User: Which surface does this nanobody cover on its target, a GNAT family acetyltransferase from Umboniibacter?

Target: MSEAVTVYYLAIESADFVAVSSQPEGCEIKQSTQSVGALNAFFYRWVGADWGWTDKLELTSEQWQTHAEGCELWIIYDRGTPAGYFELATEKGVTDLQYFGLAPHAVGRGLGKFALEFAIAQGLLRSPKLTVNTCTWDHPAALPNYLARGFKPLYQEVEQRE

Starting nanobody: QVQLVETGGGLVQTGGSLRLSCKASGRTSSLRAMGWFRQAPGKERDFVAKISVRFGDTTYADSVKGRFTISRDNASNMVYLLMNNLKPEDTAVYYCAASVVSNFDSVDAEDFLYWGQGTQVTVSS

Reply: CDR1 lies against the target loop around D55 and the strand carrying E159. CDR2 meets strand residues E91, V94 and D96, while CDR3 follows the helix bearing Q63, T66 and H67. Numbering is sequential along each chain, not an antibody scheme. All structures and binding changes here are computed, and none is confirmed by measurement.

User: Binder S30 rests on target D55, N103 hydrogen-bonds to target T66's backbone, and S106 grazes T66. How does S30Y+N103Y+S106T rank against the start, our incumbent?

Reply: The incumbent is predicted to bind far more strongly. The variant has no reliable pose. Two bulky tyrosines may crowd the interface, but no single change can be blamed.

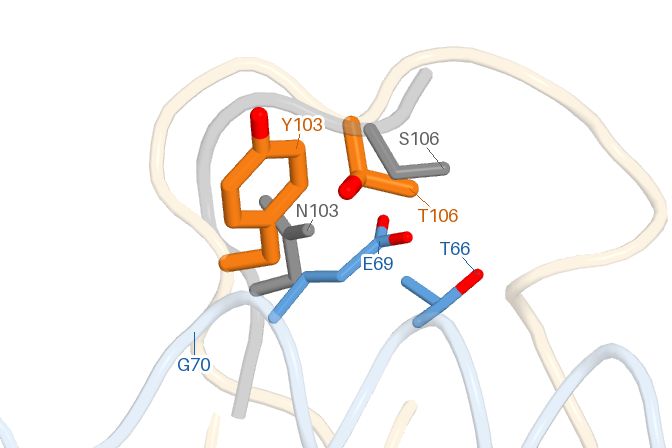
N103Y+S106T near target T66, E69 and G70, with old side chains gray, new ones orange and target residues blue. Each close-up shows one of several predicted models, with close polar atoms joined by dashes; a bond that most other predictions lack is treated as absent in the text.

User: In CDR2, S52 hydrogen-bonds to target E91. Does S52R reduce the binder's hold?

Reply: Yes, the predicted hold is reduced. Arginine forms a salt bridge with E91, but binder F55 loses target D96 and binder N103 loses its bond to the helix. The long side chain probably disturbs the fit despite its complementary charge.

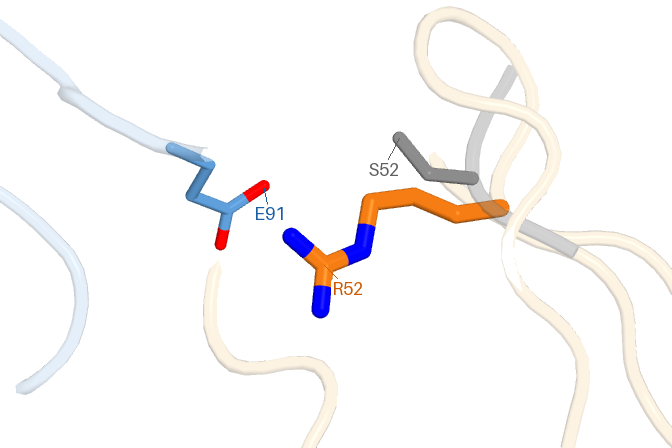
S52R beside target E91.

User: In CDR3, S102 packs against target H67, bonds to it through the backbone, and hydrogen-bonds to target Q98. What does S102N do to the complex?

Reply: It is predicted to weaken it. Asparagine keeps Q98 but trades H67 for target G70, and neighbouring N103 loses its helix bond. The spot seems sized for serine.

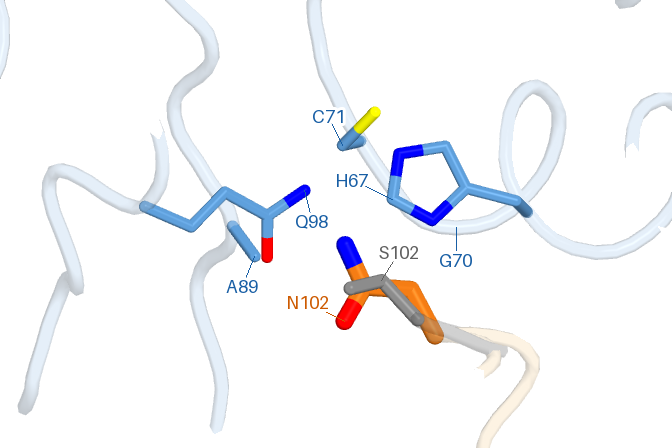
S102N among target H67, G70, C71 and Q98.

User: Binder V100 lies against target K56 and bonds to it through the backbone. Which binds more strongly, V100T or the incumbent?

Reply: The incumbent, by prediction. Threonine keeps both interactions, and binder R32 even gains a salt bridge with target D96, so the contacts don't explain the loss. Perhaps a methyl suits lysine's hydrocarbon stem better than a hydroxyl does.

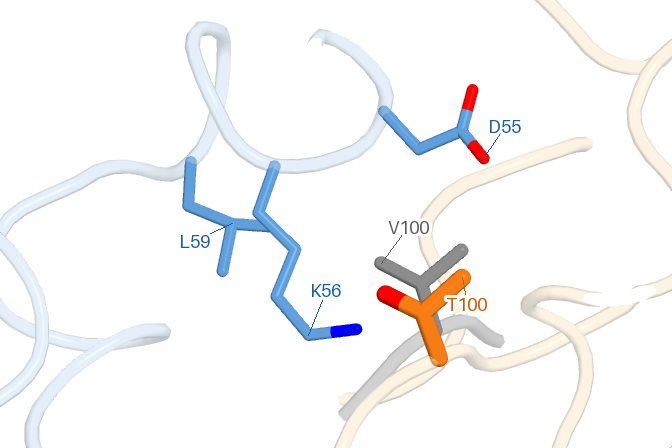
V100T near target D55, K56 and L59.

User: Binder V101 sits on target L59, T66 and H67, N103 meets target T66 and G70, and D108 has no lasting contact. Does V101I+N103G+D108S loosen the hold?

Reply: No, the modelled hold is about the same, so the incumbent stays. Isoleucine exchanges L59 for target Q63, glycine gives up the bond to T66, and S108 stays clear. Either that bond is dispensable or the changes offset each other.

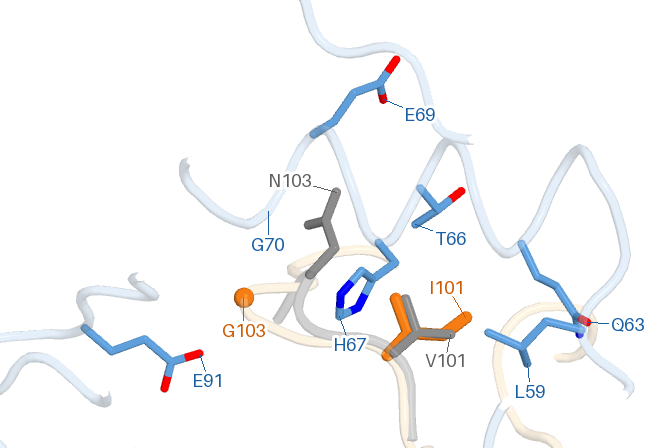
V101I+N103G near target L59, Q63, T66, H67 and G70.

User: Binder R54 forms a salt bridge with target D96, and D111 leans on target T66. What does R54L+D111N do to the complex?

Reply: It strengthens it in the prediction, and this variant becomes the incumbent. Leucine packs against D96, asparagine keeps T66, and binder R32 takes up a salt bridge with D96, away from the like-charged target K56. That rearrangement may help, but it also accompanies the unfavorable V100T, and neither change is isolated.

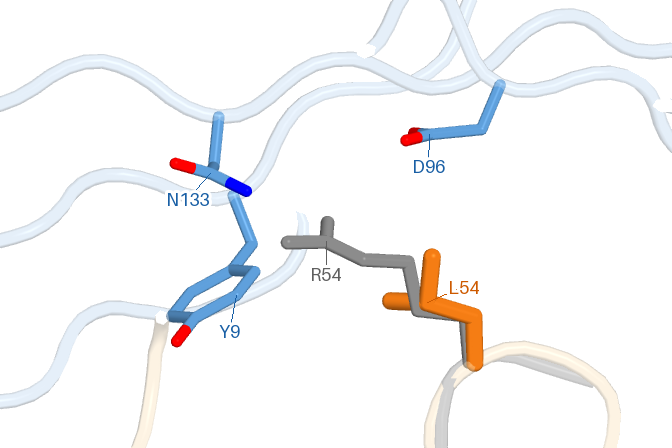
R54L near target Y9, D96 and N133.

User: In CDR1, S29 touches target V7 and hydrogen-bonds to target E159 and R161, while V101 in CDR3 rests on the helix. How does S29V+V101S rank?

Reply: The incumbent is expected to bind far more strongly, and the variant finds no dependable pose. It removes a hydroxyl from a polar site and a hydrophobic group from a packing site, and either could be responsible.

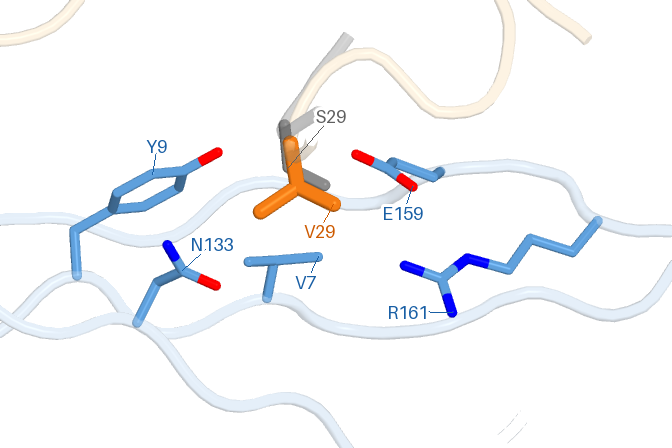
S29V near target V7, E159 and R161.

User: Binder D57 pairs with target K92 but sits near the like-charged E91. N103 bonds to the helix, and D105 has no stable contact. Does D57L+N103G+D105G reduce the hold?

Reply: No, the predicted hold is essentially unaffected, and the incumbent stands. Leucine packs against E91 and K92, so lost attraction and relieved repulsion may cancel. G103 only brushes the helix and G105 stays clear, again suggesting that N103's side chain is not essential.

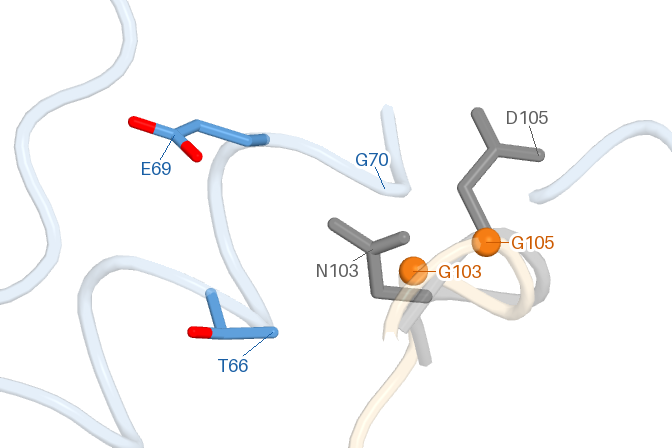
N103G+D105G near target T66, E69 and G70.

User: Binder S30 rests against target D55. What does S30E do to the complex?

Reply: The modelled complex weakens. Glutamate gains a salt bridge with target K56 and a hydrogen bond to target Y99, but presses its negative charge against D55. That repulsion plausibly outweighs the gains.

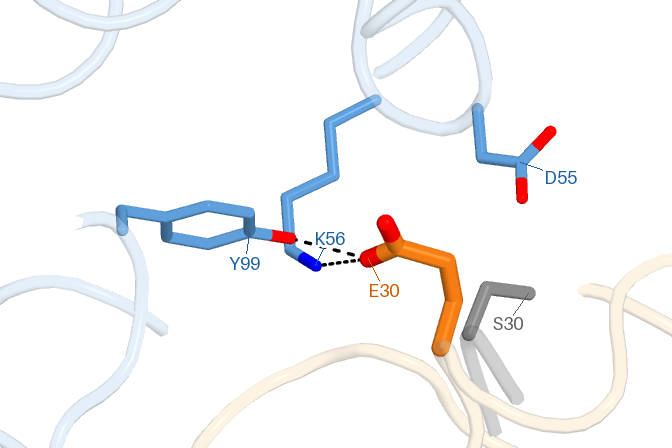
S30E among target D55, K56 and Y99.

User: In CDR3, F104 lies against target E91. Which binds more strongly, F104M or the incumbent?

Reply: Neither; they look equivalent in the prediction, so the incumbent remains. Methionine covers E91 too, and binder L54 picks up target V94. An aromatic ring appears unnecessary here.

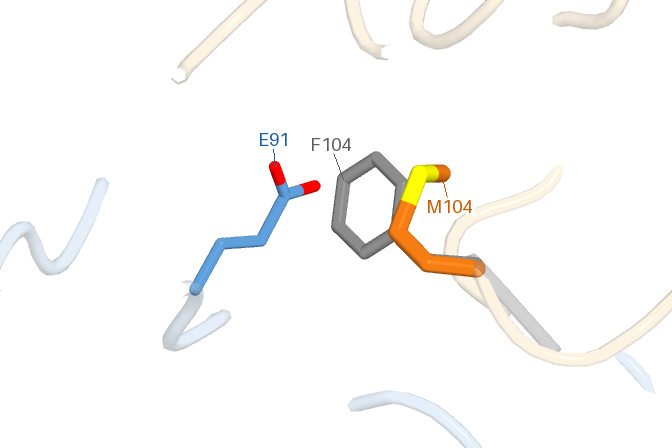
F104M beside target E91.

User: In CDR2, F55 covers target E91 and V94. Does F55T reduce the hold?

Reply: No, the predicted hold becomes firmer, making this the incumbent. Threonine stays against E91 and hydrogen-bonds to it. Binder L54 reaches V94, while F104 leaves E91. A small hydroxyl-bearing residue likely suits the carboxylate better than a large nonpolar ring.

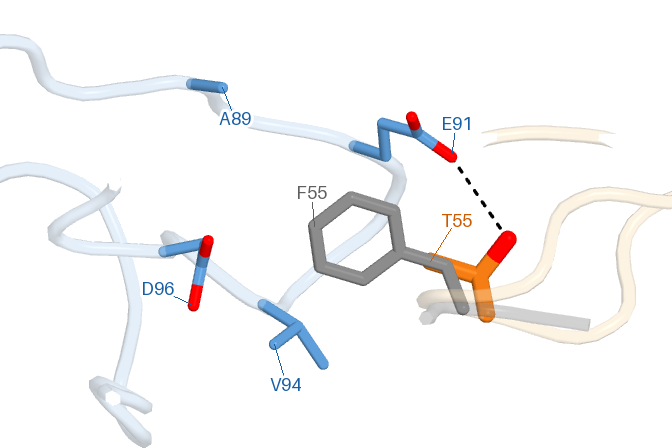
F55T near target A89, E91, V94 and D96.

User: Binder S106 only skims target T66. What does S106N do to the complex?

Reply: Nothing notable is predicted, and it is not kept. Asparagine makes fuller contact with T66, but touching more at this margin seems to add little.

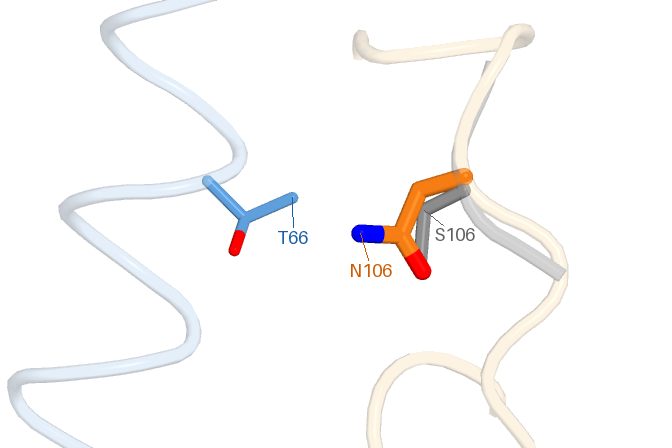
S106N beside target T66.

User: Binder M34 and D105 make no persistent target contact, and V101 sits on target L59, T66 and H67. How does M34I+V101L+D105S rank?

Reply: The variant appears stronger in the prediction and becomes the incumbent. Leucine keeps all of valine's partners and adds target Q63. Binder S102 shifts its packing from H67 to target C71, and S30 loses a hydrogen bond to target D55. Fuller coverage of the helix is a plausible cause, but I34 and S105, though still out of contact, could contribute by shaping the loops.

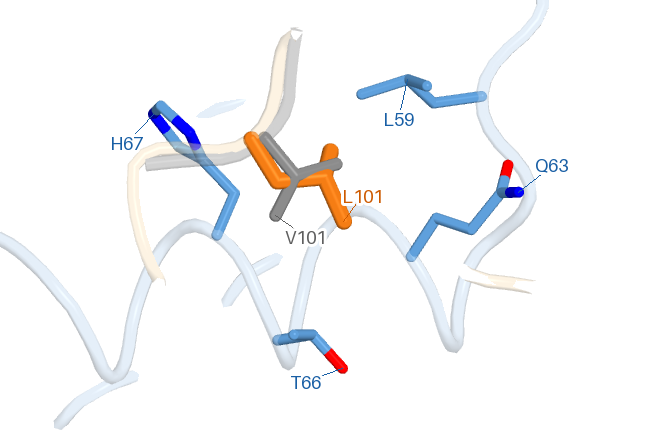
V101L against target L59, Q63, T66 and H67.

User: Binder D57 now scarcely reaches target K92, and E110 bonds through its backbone to target Q63. Does D57E+E110L loosen the hold?

Reply: No, the computed hold is about the same, and the incumbent stays. E57 lies near the like-charged target E91, with no evident net cost. L110 retains the bond to Q63, which needs no particular side chain.

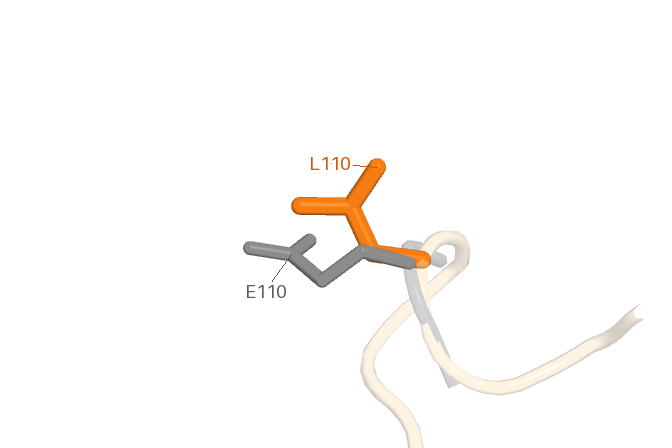
E110L, with no target residue close enough to be drawn.

User: Binder S29 touches target V7 and bonds to target E159 through both backbone and side chain. What does S29I do to the complex?

Reply: It is predicted to weaken it greatly. Isoleucine keeps the backbone bond and adds packing on target N133 and T134, but cannot make the hydroxyl's bond. In CDR3, L101, N103 and N111 all lose helix contacts. Branched bulk here may shift the whole binder, which would also fit the S29V+V101S result.

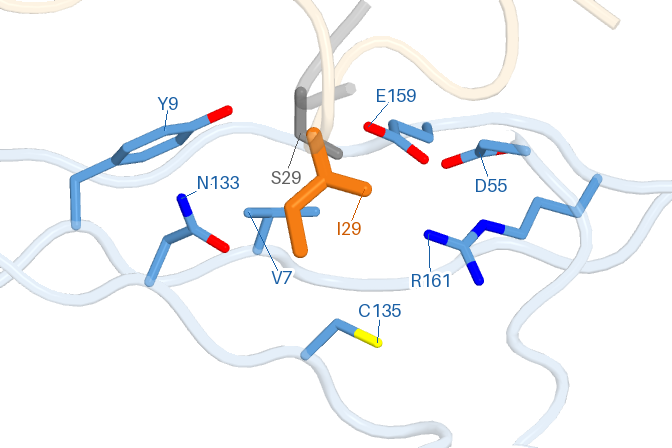
S29I near target V7, Y9, N133 and E159.

User: Binder G26 just brushes target E159 and Q160, and N111 rests on target T66. Which binds more strongly, G26S+N111H or the incumbent?

Reply: The incumbent is predicted to. S26 remains marginal, and histidine adds a hydrogen bond to T66, but binder N103 loses its own bond there and L54 loses target E91. Histidine's bulk or the loss of glycine's flexibility could be the cause.

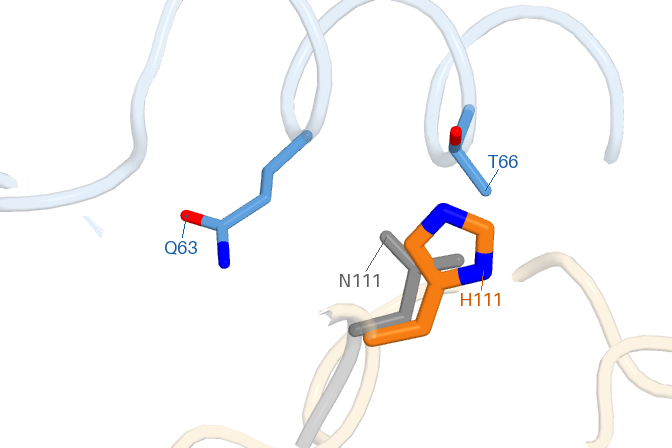
N111H near target Q63 and T66.

User: Does S29P, replacing the serine that touches target V7 and bonds to E159, reduce the hold?

Reply: Yes, the modelled hold is reduced, and the incumbent stands. Proline packs against target V7, Y9 and E159, but with neither a hydroxyl nor a backbone NH it loses the bonds to E159. Binder T28 gains one there, which, with proline's compactness, may explain a milder loss than isoleucine's.

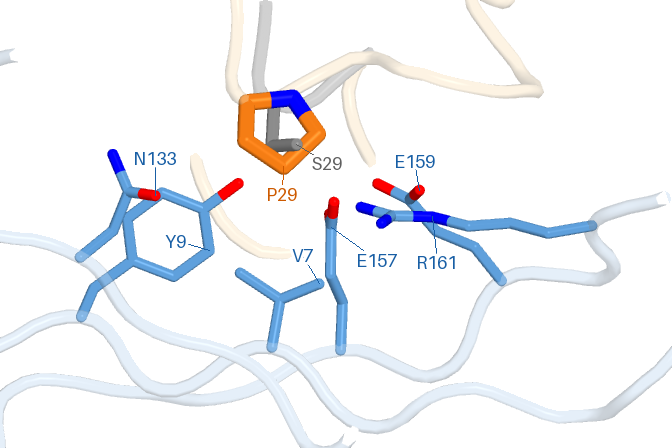
S29P near target V7, Y9, E159 and R161.

User: Which design comes out best overall?

Reply: The one carrying M34I+R54L+F55T+V101L+D105S+D111N. It is predicted to bind far more strongly than the start, with a confidently modelled interface.

Its sequence: QVQLVETGGGLVQTGGSLRLSCKASGRTSSLRAIGWFRQAPGKERDFVAKISVLTGDTTYADSVKGRFTISRDNASNMVYLLMNNLKPEDTAVYYCAASVLSNFSSVDAENFLYWGQGTQVTVSS

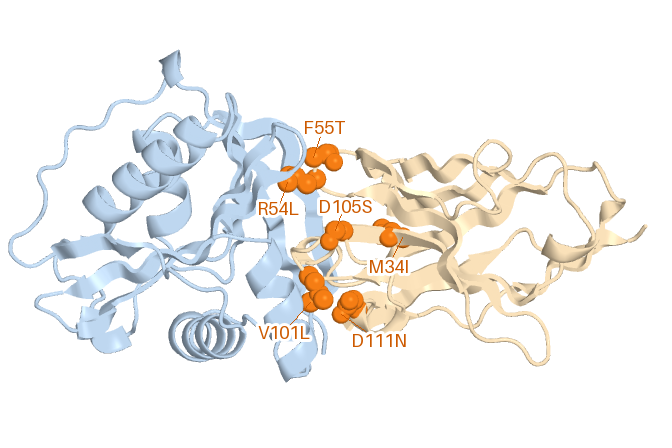
The whole final complex, with the target pale blue, the binder pale orange and side chains that differ from the start as orange spheres.

User: What does this target want from a binder?

Reply: In CDR1, the predictions favor serine at binder position 29, bonded to target E159, and a small neutral residue at 30 beside target D55. Binder R27 and R32, never varied, hydrogen-bond to target T54 and Q98 respectively.

In CDR2, they favor modest, uncharged side chains against target E91, V94 and D96: serine at 52, threonine at 55 and, as part of a paired change, leucine at 54.

In CDR3, they favor valine at 100 on target K56, a hydrophobic residue at 101 spanning target L59 to H67, probably leucine, and serine at 102 bonded to target Q98. Asparagine at 111, on target T66, is kept but never isolated. Binder positions 57, 104, 106 and 110 look tolerant of the substitutions tried, and 103 appears to accept glycine.

The predictions argue against nonpolar replacements at 29, an acid at 30, a hydroxyl at 100, and larger side chains at 52 and 102. A new salt bridge or hydrogen bond is no assurance of better predicted binding when it disturbs the surrounding fit.